The target is GTP pyrophosphokinase from the Terrabacteria group.

Target sequence: MIYTTLTKEALKIAYEAHKEQLDKSGLPYIFHPFYLASKMKGEYSICVALLHGVVEDSNYTINDLIGAGFLLEVIEAIRMLIYSKDSLYFDYIKEIKNNMLAAIVKIEDLKHNSDLTRLNQITIRG

Starting antibody Fv, with heavy (H:) and light (L:) chains each numbered sequentially: VH: QVQLVESGGGVVQPGRSLRLSCASSGFTLSSYEMHWVRQPPGKGLEWVAFIRYDGDKKYYSDSVKGRFTISRDNSKNTVYLQMNSLRAEDTALYYCARDTIDKSGYVYFDYWGQGTLVTVSS VL: EIVLTQSPSSLSASVQDRVTITCRASQVISKNLAWFQQKPGKAPKLLIYAASTLQSGVPSRFRGSGSGTDFTLTISSLQPEDFATYYCQQTLKFPFTFGGGTKVDIK

Backbone model:
């Protein structure tokens, strides 16, 4: 993961926002944005990966991200990932496809959420 | 009916302090982020300060950093601006404004008070 | 900080004229732009947000357009109540800066 002033700030925000949260499997939720960030190749996509759940799942707001100095491309991608969810599923997917940062983060988000090692419903069969 | 009413303005000498209040009604203040914006007489609008809905995050324009402090008391439906070390260039009509976010996540100021005048002169 | 340059700084127009005001940002702000109307002695009133979305209760003769750096407020048929000063505001980055204003006077 590339360490810049912005990715370091995104790391701090993501940690503060998620440090006491658990995922559906009972693991620390913070592993999710960190895992997504580890799959990203650029500064902007790392920031979007780290921050994608911050507004939705904590007391942080879009104005906090504005105040922290994140650039237009990061803010737009986060806005799309968070606020487009209120639309019908087809409309949500169409909106995300029109933003490359949002799309690459969403793809990795979907992959991580479907990872069998994180699902409690895996059945052992002889 | 959403209403914002500023008070606490007046005439003061340079270097002195004032505390402005913005009383809100007609909405749940603790659900909204709030701003102060000022307008020197005969001039344009200048953003001054921001406070998050819970009071835990604040941002300021460079012209007021270190001198002004925004705060809120959600139980009293009031936002404050403590203005210290006042200068002649702080002379302005001070507005509070309500921040809201639309379905697509865009920020806008939908309601403003009528302002309270601060005059800093010898 | 992001500088917004409005033009013209003032204009004179007659009732029913089409009026166009421009706002140019010093960097790309996408649709993070609002337009306000201010009459003497009154607080600013929101007209348009997200560059082109008309605020509830605002007459449809007001239209916002643009994305990126160049934005326009158009009043399609000027009415007597539209003589005011108009401001653009960017909402991408603190400080949320305003344009210098455009005063619309009766001709």
């Amino acid at each position: 993961m590339i360490y810049t002033t912005l990715t370091k700030e995104a790391l701090k925000i993501a940690y503060e926002a998620h440090k006491e949260q658990l995922d559906k499997s009972g693991l620390p939720y913070i592993f999710h944005p960190f895992y997504l960030a580890s799959k990203m190749k650029g500064e902007y996509s790392i920031c979007v990966a780290l921050l994608h759940g911050v507004v939705e799942d904590s007391n942080y707001t879009i104005n906090d991200l504005i105040g922290a100095g994140f650039l237009l491309e990061v803010i737009e991608a986060i806005r799309m990932l968070i606020y487009s969810k209120d639309s019908l599923y087809f409309d949500y997917i169409k909106e995300i496809k029109n933003n490359m940062l949002a799309a690459i983060v969403k793809i990795e988000d979907l992959k991580h959420n479907s990872d069998l090692t994180r699902l409690n419903q895996i059945t052992i069969r002889g | 009916q959403v209403q914002l009413v500023e008070s606490g303005g007046g005439v003061v000498q340079p270097g002195r302090s004032l505390r402005l209040s913005c009383a809100s009604s007609g909405f749940t203040l603790s659900s909204y982020e709030m701003h102060w914006v000022r307008q020197p007489p005969g001039k344009g609008l200048e953003w001054v300060a921001f406070i998050r809905y819970d009071g835990d995050k604040k941002y300021y324009s460079d012209s007021v950093k270190g001198r002004f402090t925004i705060s809120r008391d959600n139980s009293k439906n009031t936002v404050y601006l403590q203005m210290n070390s006042l200068r002649a260039e702080d002379t302005a009509l001070y507005y509070c404004a309500r921040d809201t976010i639309d379905k697509s996540g865009y920020v806008y100021f939908d309601y403003w008070g009528q302002g309270t005048l601060v005059t800093v002169s010898s | 900080e992001i500088v917004l340059t409005q033009s013209p700084s003032s204009l004179s127009a007659s009732v029913q004229d089409r009026v166009t005001i421009t706002c140019r940002a010093s960097q790309v702000i996408s649709k993070n732009l609002a337009w306000f109307q201010q009459k003497p002695g009154k607080a600013p009133k929101l007209l348009i947000y997200a560059a082109s979305t008309l605020q509830s209760g605002v007459p449809s003769r007001f239209r916002g357009s643009g994305s990126g750096t160049d934005f326009t407020l158009t009043i399609s048929s000027l009415q007597p109540e539209d003589f005011a000063t108009y401001y653009c505001q960017q909402t991408l980055k603190f400080p949320f800066t305003f344009g210098g204003g455009t005063k619309v006077d009766i001709k």

Every structure and every effect on binding described here is computed, not measured.

The first candidate, L:p.Asn32Glu, makes the modelled interaction much weaker than that of the starting design, which is the initial reference. L:Asn32, in CDR-L1, hydrogen-bonds to target Glu76 and Arg79. With glutamate there is no reliable binding pose, perhaps because it is longer and brings a negative charge next to target Glu76. The change is dropped.

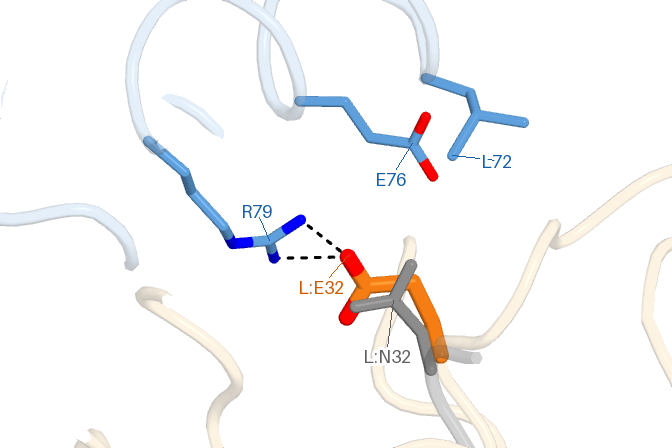
L:p.Asn32Glu, with the old side chain in gray, the new one in orange, and target Leu72, Glu76 and Arg79 in blue. Each close-up shows one of several predicted models, with close polar atoms joined by dashes; the text counts only contacts that most of the models share.

With H:p.Ile101Phe, the modelled interaction stays about the same. The CDR-H3 isoleucine rests against target Ile62 and Tyr83, and the ring keeps only the former contact. Nearby, H:Arg52 gains a hydrogen bond to the backbone of target Asn59, while H:Tyr53 stops packing against that residue. The extra bulk brings no net benefit, and the reference stands.

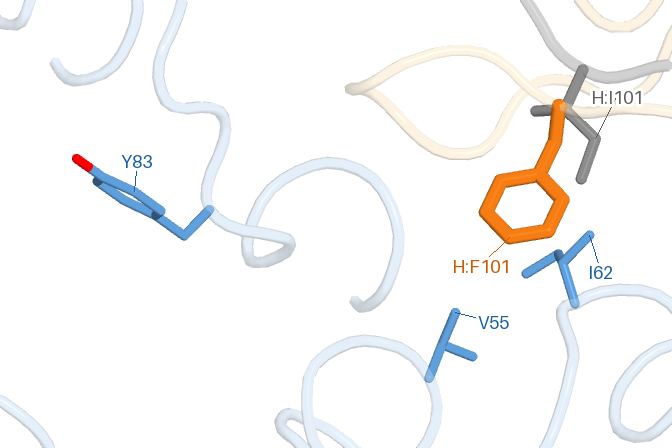
H:p.Ile101Phe beside target Val55, Ile62 and Tyr83.

L:p.Asn32Gln leaves the modelled interaction far weaker and is not kept. Glutamine retains the amide that asparagine offers to target Glu76 and Arg79, yet the antibody can no longer be placed with confidence. Since this replacement is neutral, side-chain length probably matters here, whatever charge may add.

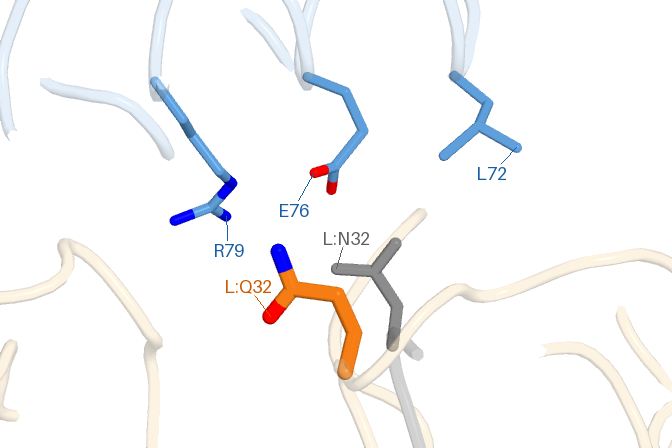
L:p.Asn32Gln beside target Leu72, Glu76 and Arg79.

H:p.Ile101Thr has little effect on the strength of the modelled interaction. The smaller, more polar threonine only grazes target Ile62 and loses target Tyr83, which suggests that the isoleucine's packing contributes little. The reference is unchanged.

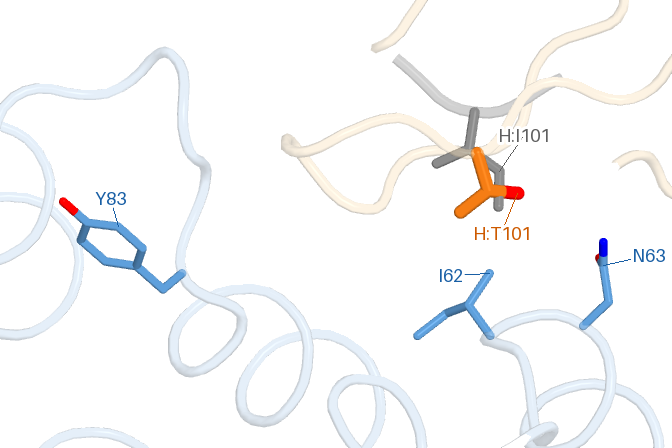
H:p.Ile101Thr with target Ile62, Asn63 and Tyr83.

When H:p.Ile101Ala is combined with L:p.Phe94Ser, the modelled interaction gets much weaker. In the reference, L:Phe94 of CDR-L3 lies against target Asn63, Ile66 and Gly67, and H:Ile101 against target Ile62 and Tyr83. The candidate has no dependable pose and is discarded. The tolerance seen at H:Ile101 points to the lost ring as the likelier cause, but neither change is tested alone.

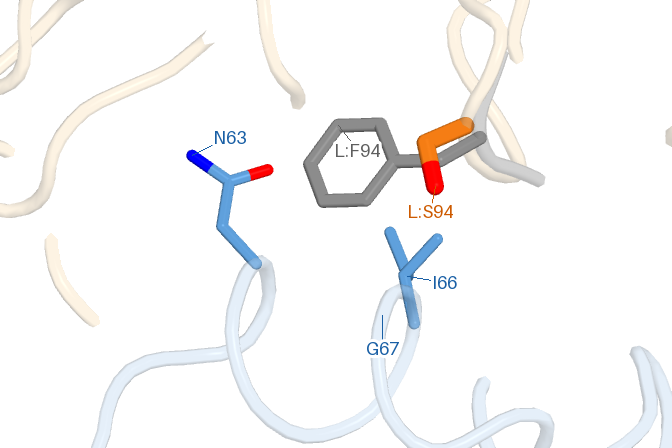
L:p.Phe94Ser with target Asn63, Ile66 and Gly67.

H:p.Tyr53Phe makes the modelled interaction stronger. Removing the hydroxyl from this CDR-H2 residue costs a hydrogen bond to the backbone of target Asn59, but the ring still sits against target Asn59 and Thr61. H:Arg52 now bonds to that backbone instead, which may make the hydroxyl dispensable. The same arginine bond appears with H:p.Ile101Phe without a gain, so it may not be the whole explanation. This candidate becomes the reference.

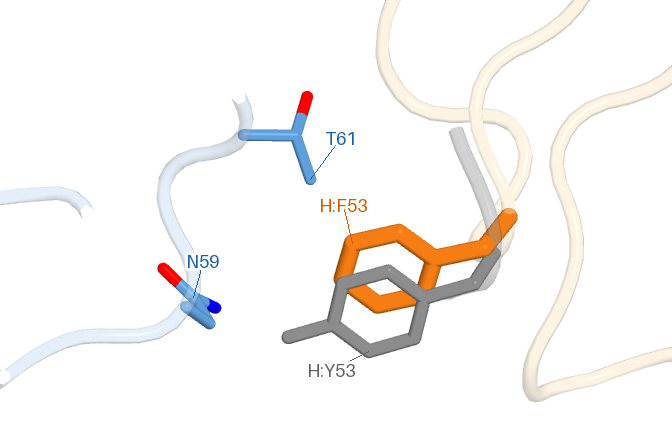
H:p.Tyr53Phe beside target Asn59 and Thr61.

Pairing L:p.Asn32Gln with L:p.Lys93Phe gives a far weaker modelled interaction. L:Lys93 only brushes target Ile66 and Leu71, whereas L:Asn32 bonds to target Glu76 and Arg79. No trustworthy pose emerges, as with the glutamine alone, so that change could account for the loss. Neither is carried forward.

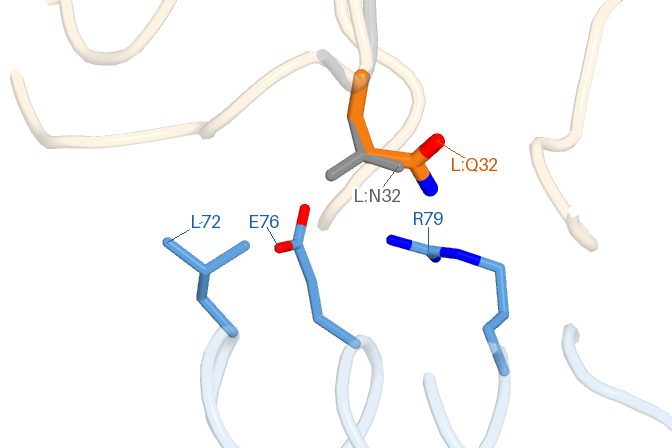
L:p.Asn32Gln with target Leu72, Glu76 and Arg79.

With H:p.Asp99Ala and L:p.Ile29Lys together, the modelled interaction weakens sharply. Alanine cannot make the hydrogen bond from H:Asp99 in CDR-H3 to target Asn63, and lysine puts a charge where L:Ile29 lightly touches the hydrophobic target Leu72. Either could be responsible, and the pose is too uncertain to show new contacts. The reference stays.

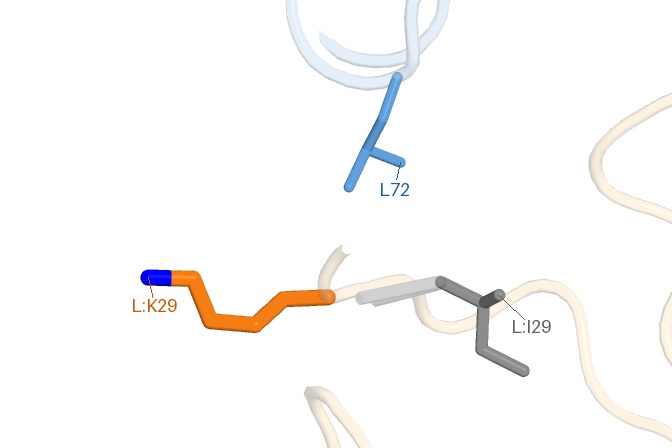
L:p.Ile29Lys near target Leu72, with the candidate laid onto the reference pose.

After L:p.Lys93Thr, the modelled interaction is about as strong as before. Lysine skims target Ile66 and Leu71, and threonine skims only the former. The long, charged side chain seems to add little at this CDR-L3 position, and the change is not adopted.

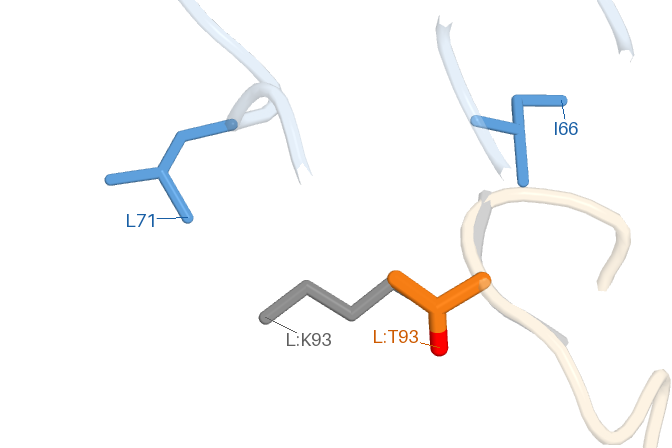
L:p.Lys93Thr beside target Ile66 and Leu71.

Combining H:p.Thr100Ser with L:p.Leu92Ser gives a stronger modelled interaction. Neither H:Thr100 nor the serine replacing it holds a lasting contact with the target. In CDR-L3, L:Leu92 packs against target Leu72, while L:Ser92 makes only glancing contact with target Ile66 and Leu72. These contacts do not explain the gain, and neither change can be credited alone. Both join H:p.Tyr53Phe in the new reference.

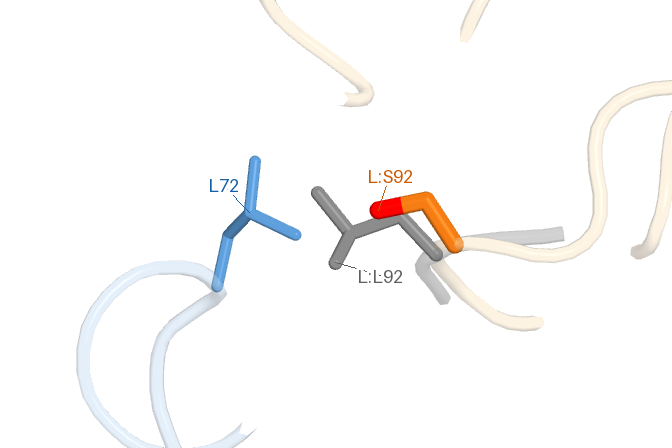
L:p.Leu92Ser beside target Leu72.

In the candidate carrying H:p.Gly105Ala and L:p.Ser30Trp, the modelled interaction gets weaker. H:Ala105 keeps glycine's backbone hydrogen bond to target Arg79. L:Trp30 lies against target Leu72 and Glu76, as serine does in the current reference, but lacks serine's hydrogen bond to that glutamate. L:Ser92 gains packing against target Leu72, while L:Val28 loses it and H:Ile101 no longer packs against target Ile62. The missing bond and a shift around the bulky ring may contribute, though the alanine cannot be ruled out. Both changes are dropped.

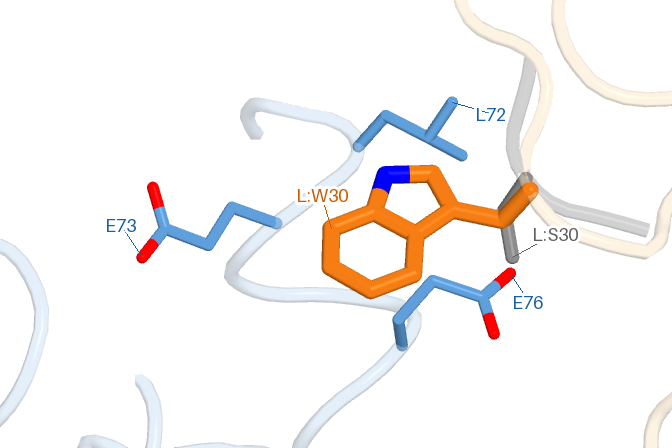
L:p.Ser30Trp with target Leu72, Glu73 and Glu76.

H:p.Glu33Asn with H:p.Arg52Thr greatly weakens the modelled interaction. In the reference, H:Glu33 of CDR-H1 hydrogen-bonds to target Thr61 and Asn63, while H:Arg52 of CDR-H2 bonds to the backbone of target Asn59 and forms a salt bridge with target Asp64. Asparagine removes a like charge near that aspartate, but any relief is apparently outweighed by shortening both side chains and giving up the salt bridge. The candidate has no reliable pose and is set aside.

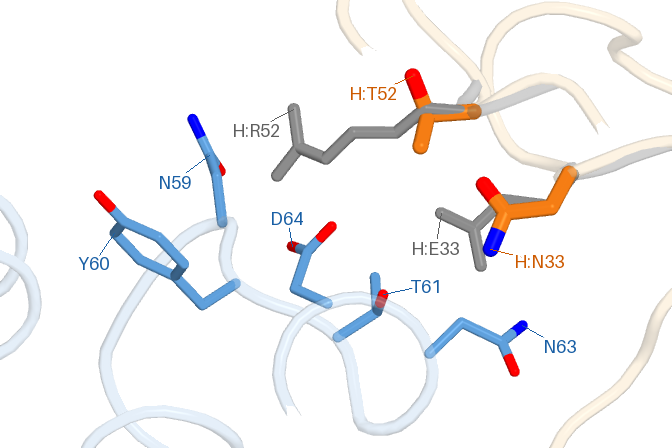
H:p.Glu33Asn and H:p.Arg52Thr laid onto the reference pose, near target Asn59, Thr61, Asn63 and Asp64.

With H:p.Arg52Phe and L:p.Lys93Phe, the modelled interaction becomes much weaker. Phenylalanine can supply neither arginine's charge opposite target Asp64 nor its hydrogen bond to target Asn59, and the binding pose is left uncertain. L:Lys93 scarcely reaches target Ile66 and tolerates threonine, so losing the arginine is the more plausible cause, although this is not isolated. The reference holds.

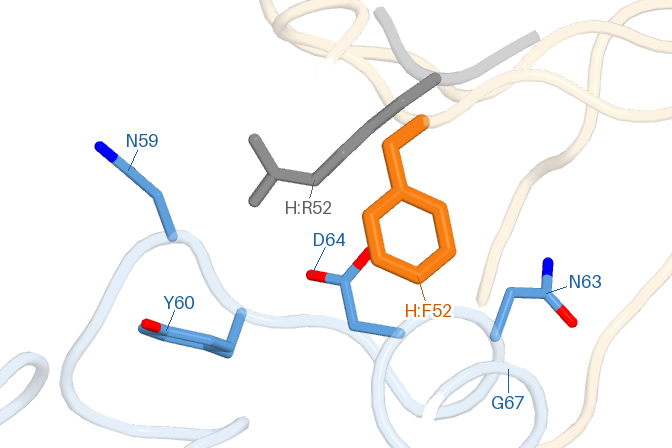
H:p.Arg52Phe with target Asn59, Tyr60, Asn63, Asp64 and Gly67.

H:p.Asp99Thr plus L:p.Ser92Arg leaves the modelled interaction far weaker. Threonine removes the carboxylate from the residue that bonds to target Asn63. Arginine brings a long, charged side chain to a spot where serine just meets target Ile66 and Leu72. Either could disturb the fit, but there is no convincing pose to distinguish them, and neither is kept.

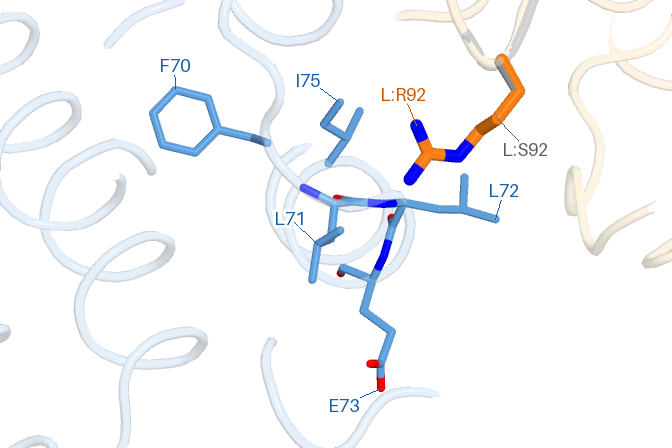
L:p.Ser92Arg laid onto the reference pose, near target Phe70, Leu71, Leu72, Glu73 and Ile75.

When H:p.Tyr59Glu accompanies L:p.Asn32Asp, the modelled interaction gets much weaker. The first change removes a CDR-H2 ring that rests on target Gly67. The second preserves asparagine's size but swaps its hydrogen-bond donor for a negative charge beside target Glu76. Both are plausible costs, though the candidate cannot be positioned reliably and their shares are unknown. The reference is retained.

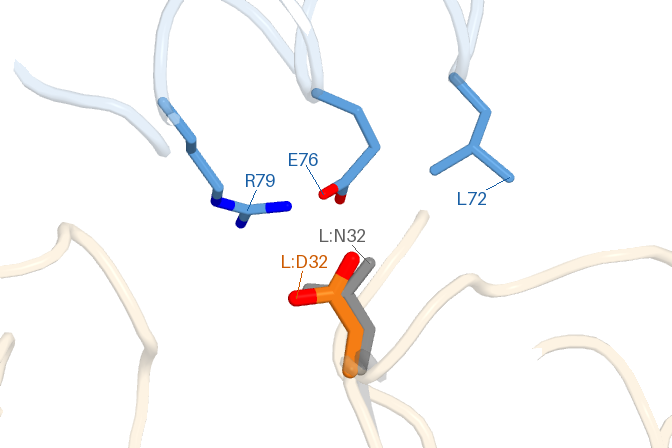
L:p.Asn32Asp laid onto the reference pose, near target Leu72, Glu76 and Arg79.

The best design overall carries H:p.Tyr53Phe, H:p.Thr100Ser and L:p.Leu92Ser. Its modelled interaction is much stronger than that of the starting design, and its interface is predicted with confidence.

Final sequence: VH: QVQLVESGGGVVQPGRSLRLSCASSGFTLSSYEMHWVRQPPGKGLEWVAFIRFDGDKKYYSDSVKGRFTISRDNSKNTVYLQMNSLRAEDTALYYCARDSIDKSGYVYFDYWGQGTLVTVSS VL: EIVLTQSPSSLSASVQDRVTITCRASQVISKNLAWFQQKPGKAPKLLIYAASTLQSGVPSRFRGSGSGTDFTLTISSLQPEDFATYYCQQTSKFPFTFGGGTKVDIK

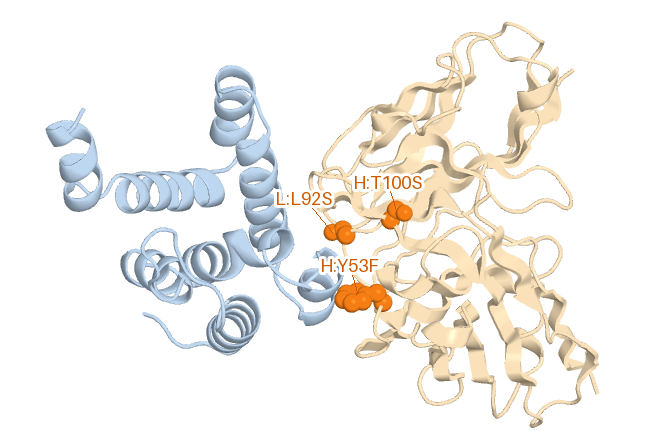
The whole final complex, with the target in pale blue, the antibody in pale orange and the side chains that differ from the start as orange spheres.

Against this target, the predictions favor a polar network facing target Asn59, Thr61, Asn63 and Asp64, supplied by the acidic H:Glu33 and H:Asp99 and the basic H:Arg52. Aromatic rings at H:Phe50, H:Phe53, H:Tyr59, L:Phe94 and L:Phe96 cover the stretch from target Asn59 to Gly67. Of these, only the preference for H:Phe53 over tyrosine is isolated, and the rest is inferred from contacts or paired changes. Around target Glu76 and Arg79, the predictions favor the short, neutral amide of L:Asn32, alongside hydrogen bonds from L:Ser30, H:Tyr106 and the backbone of H:Gly105. They also favor the small H:Ser100 and L:Ser92 as a pair, and leave some freedom at H:Ile101 and L:Lys93.

The predictions disfavor a longer or acidic replacement for L:Asn32. On the less direct evidence of paired changes, they also argue against dismantling the heavy chain's polar network, removing the rings over target Gly67, and placing bulky or positively charged side chains beside target Leu72.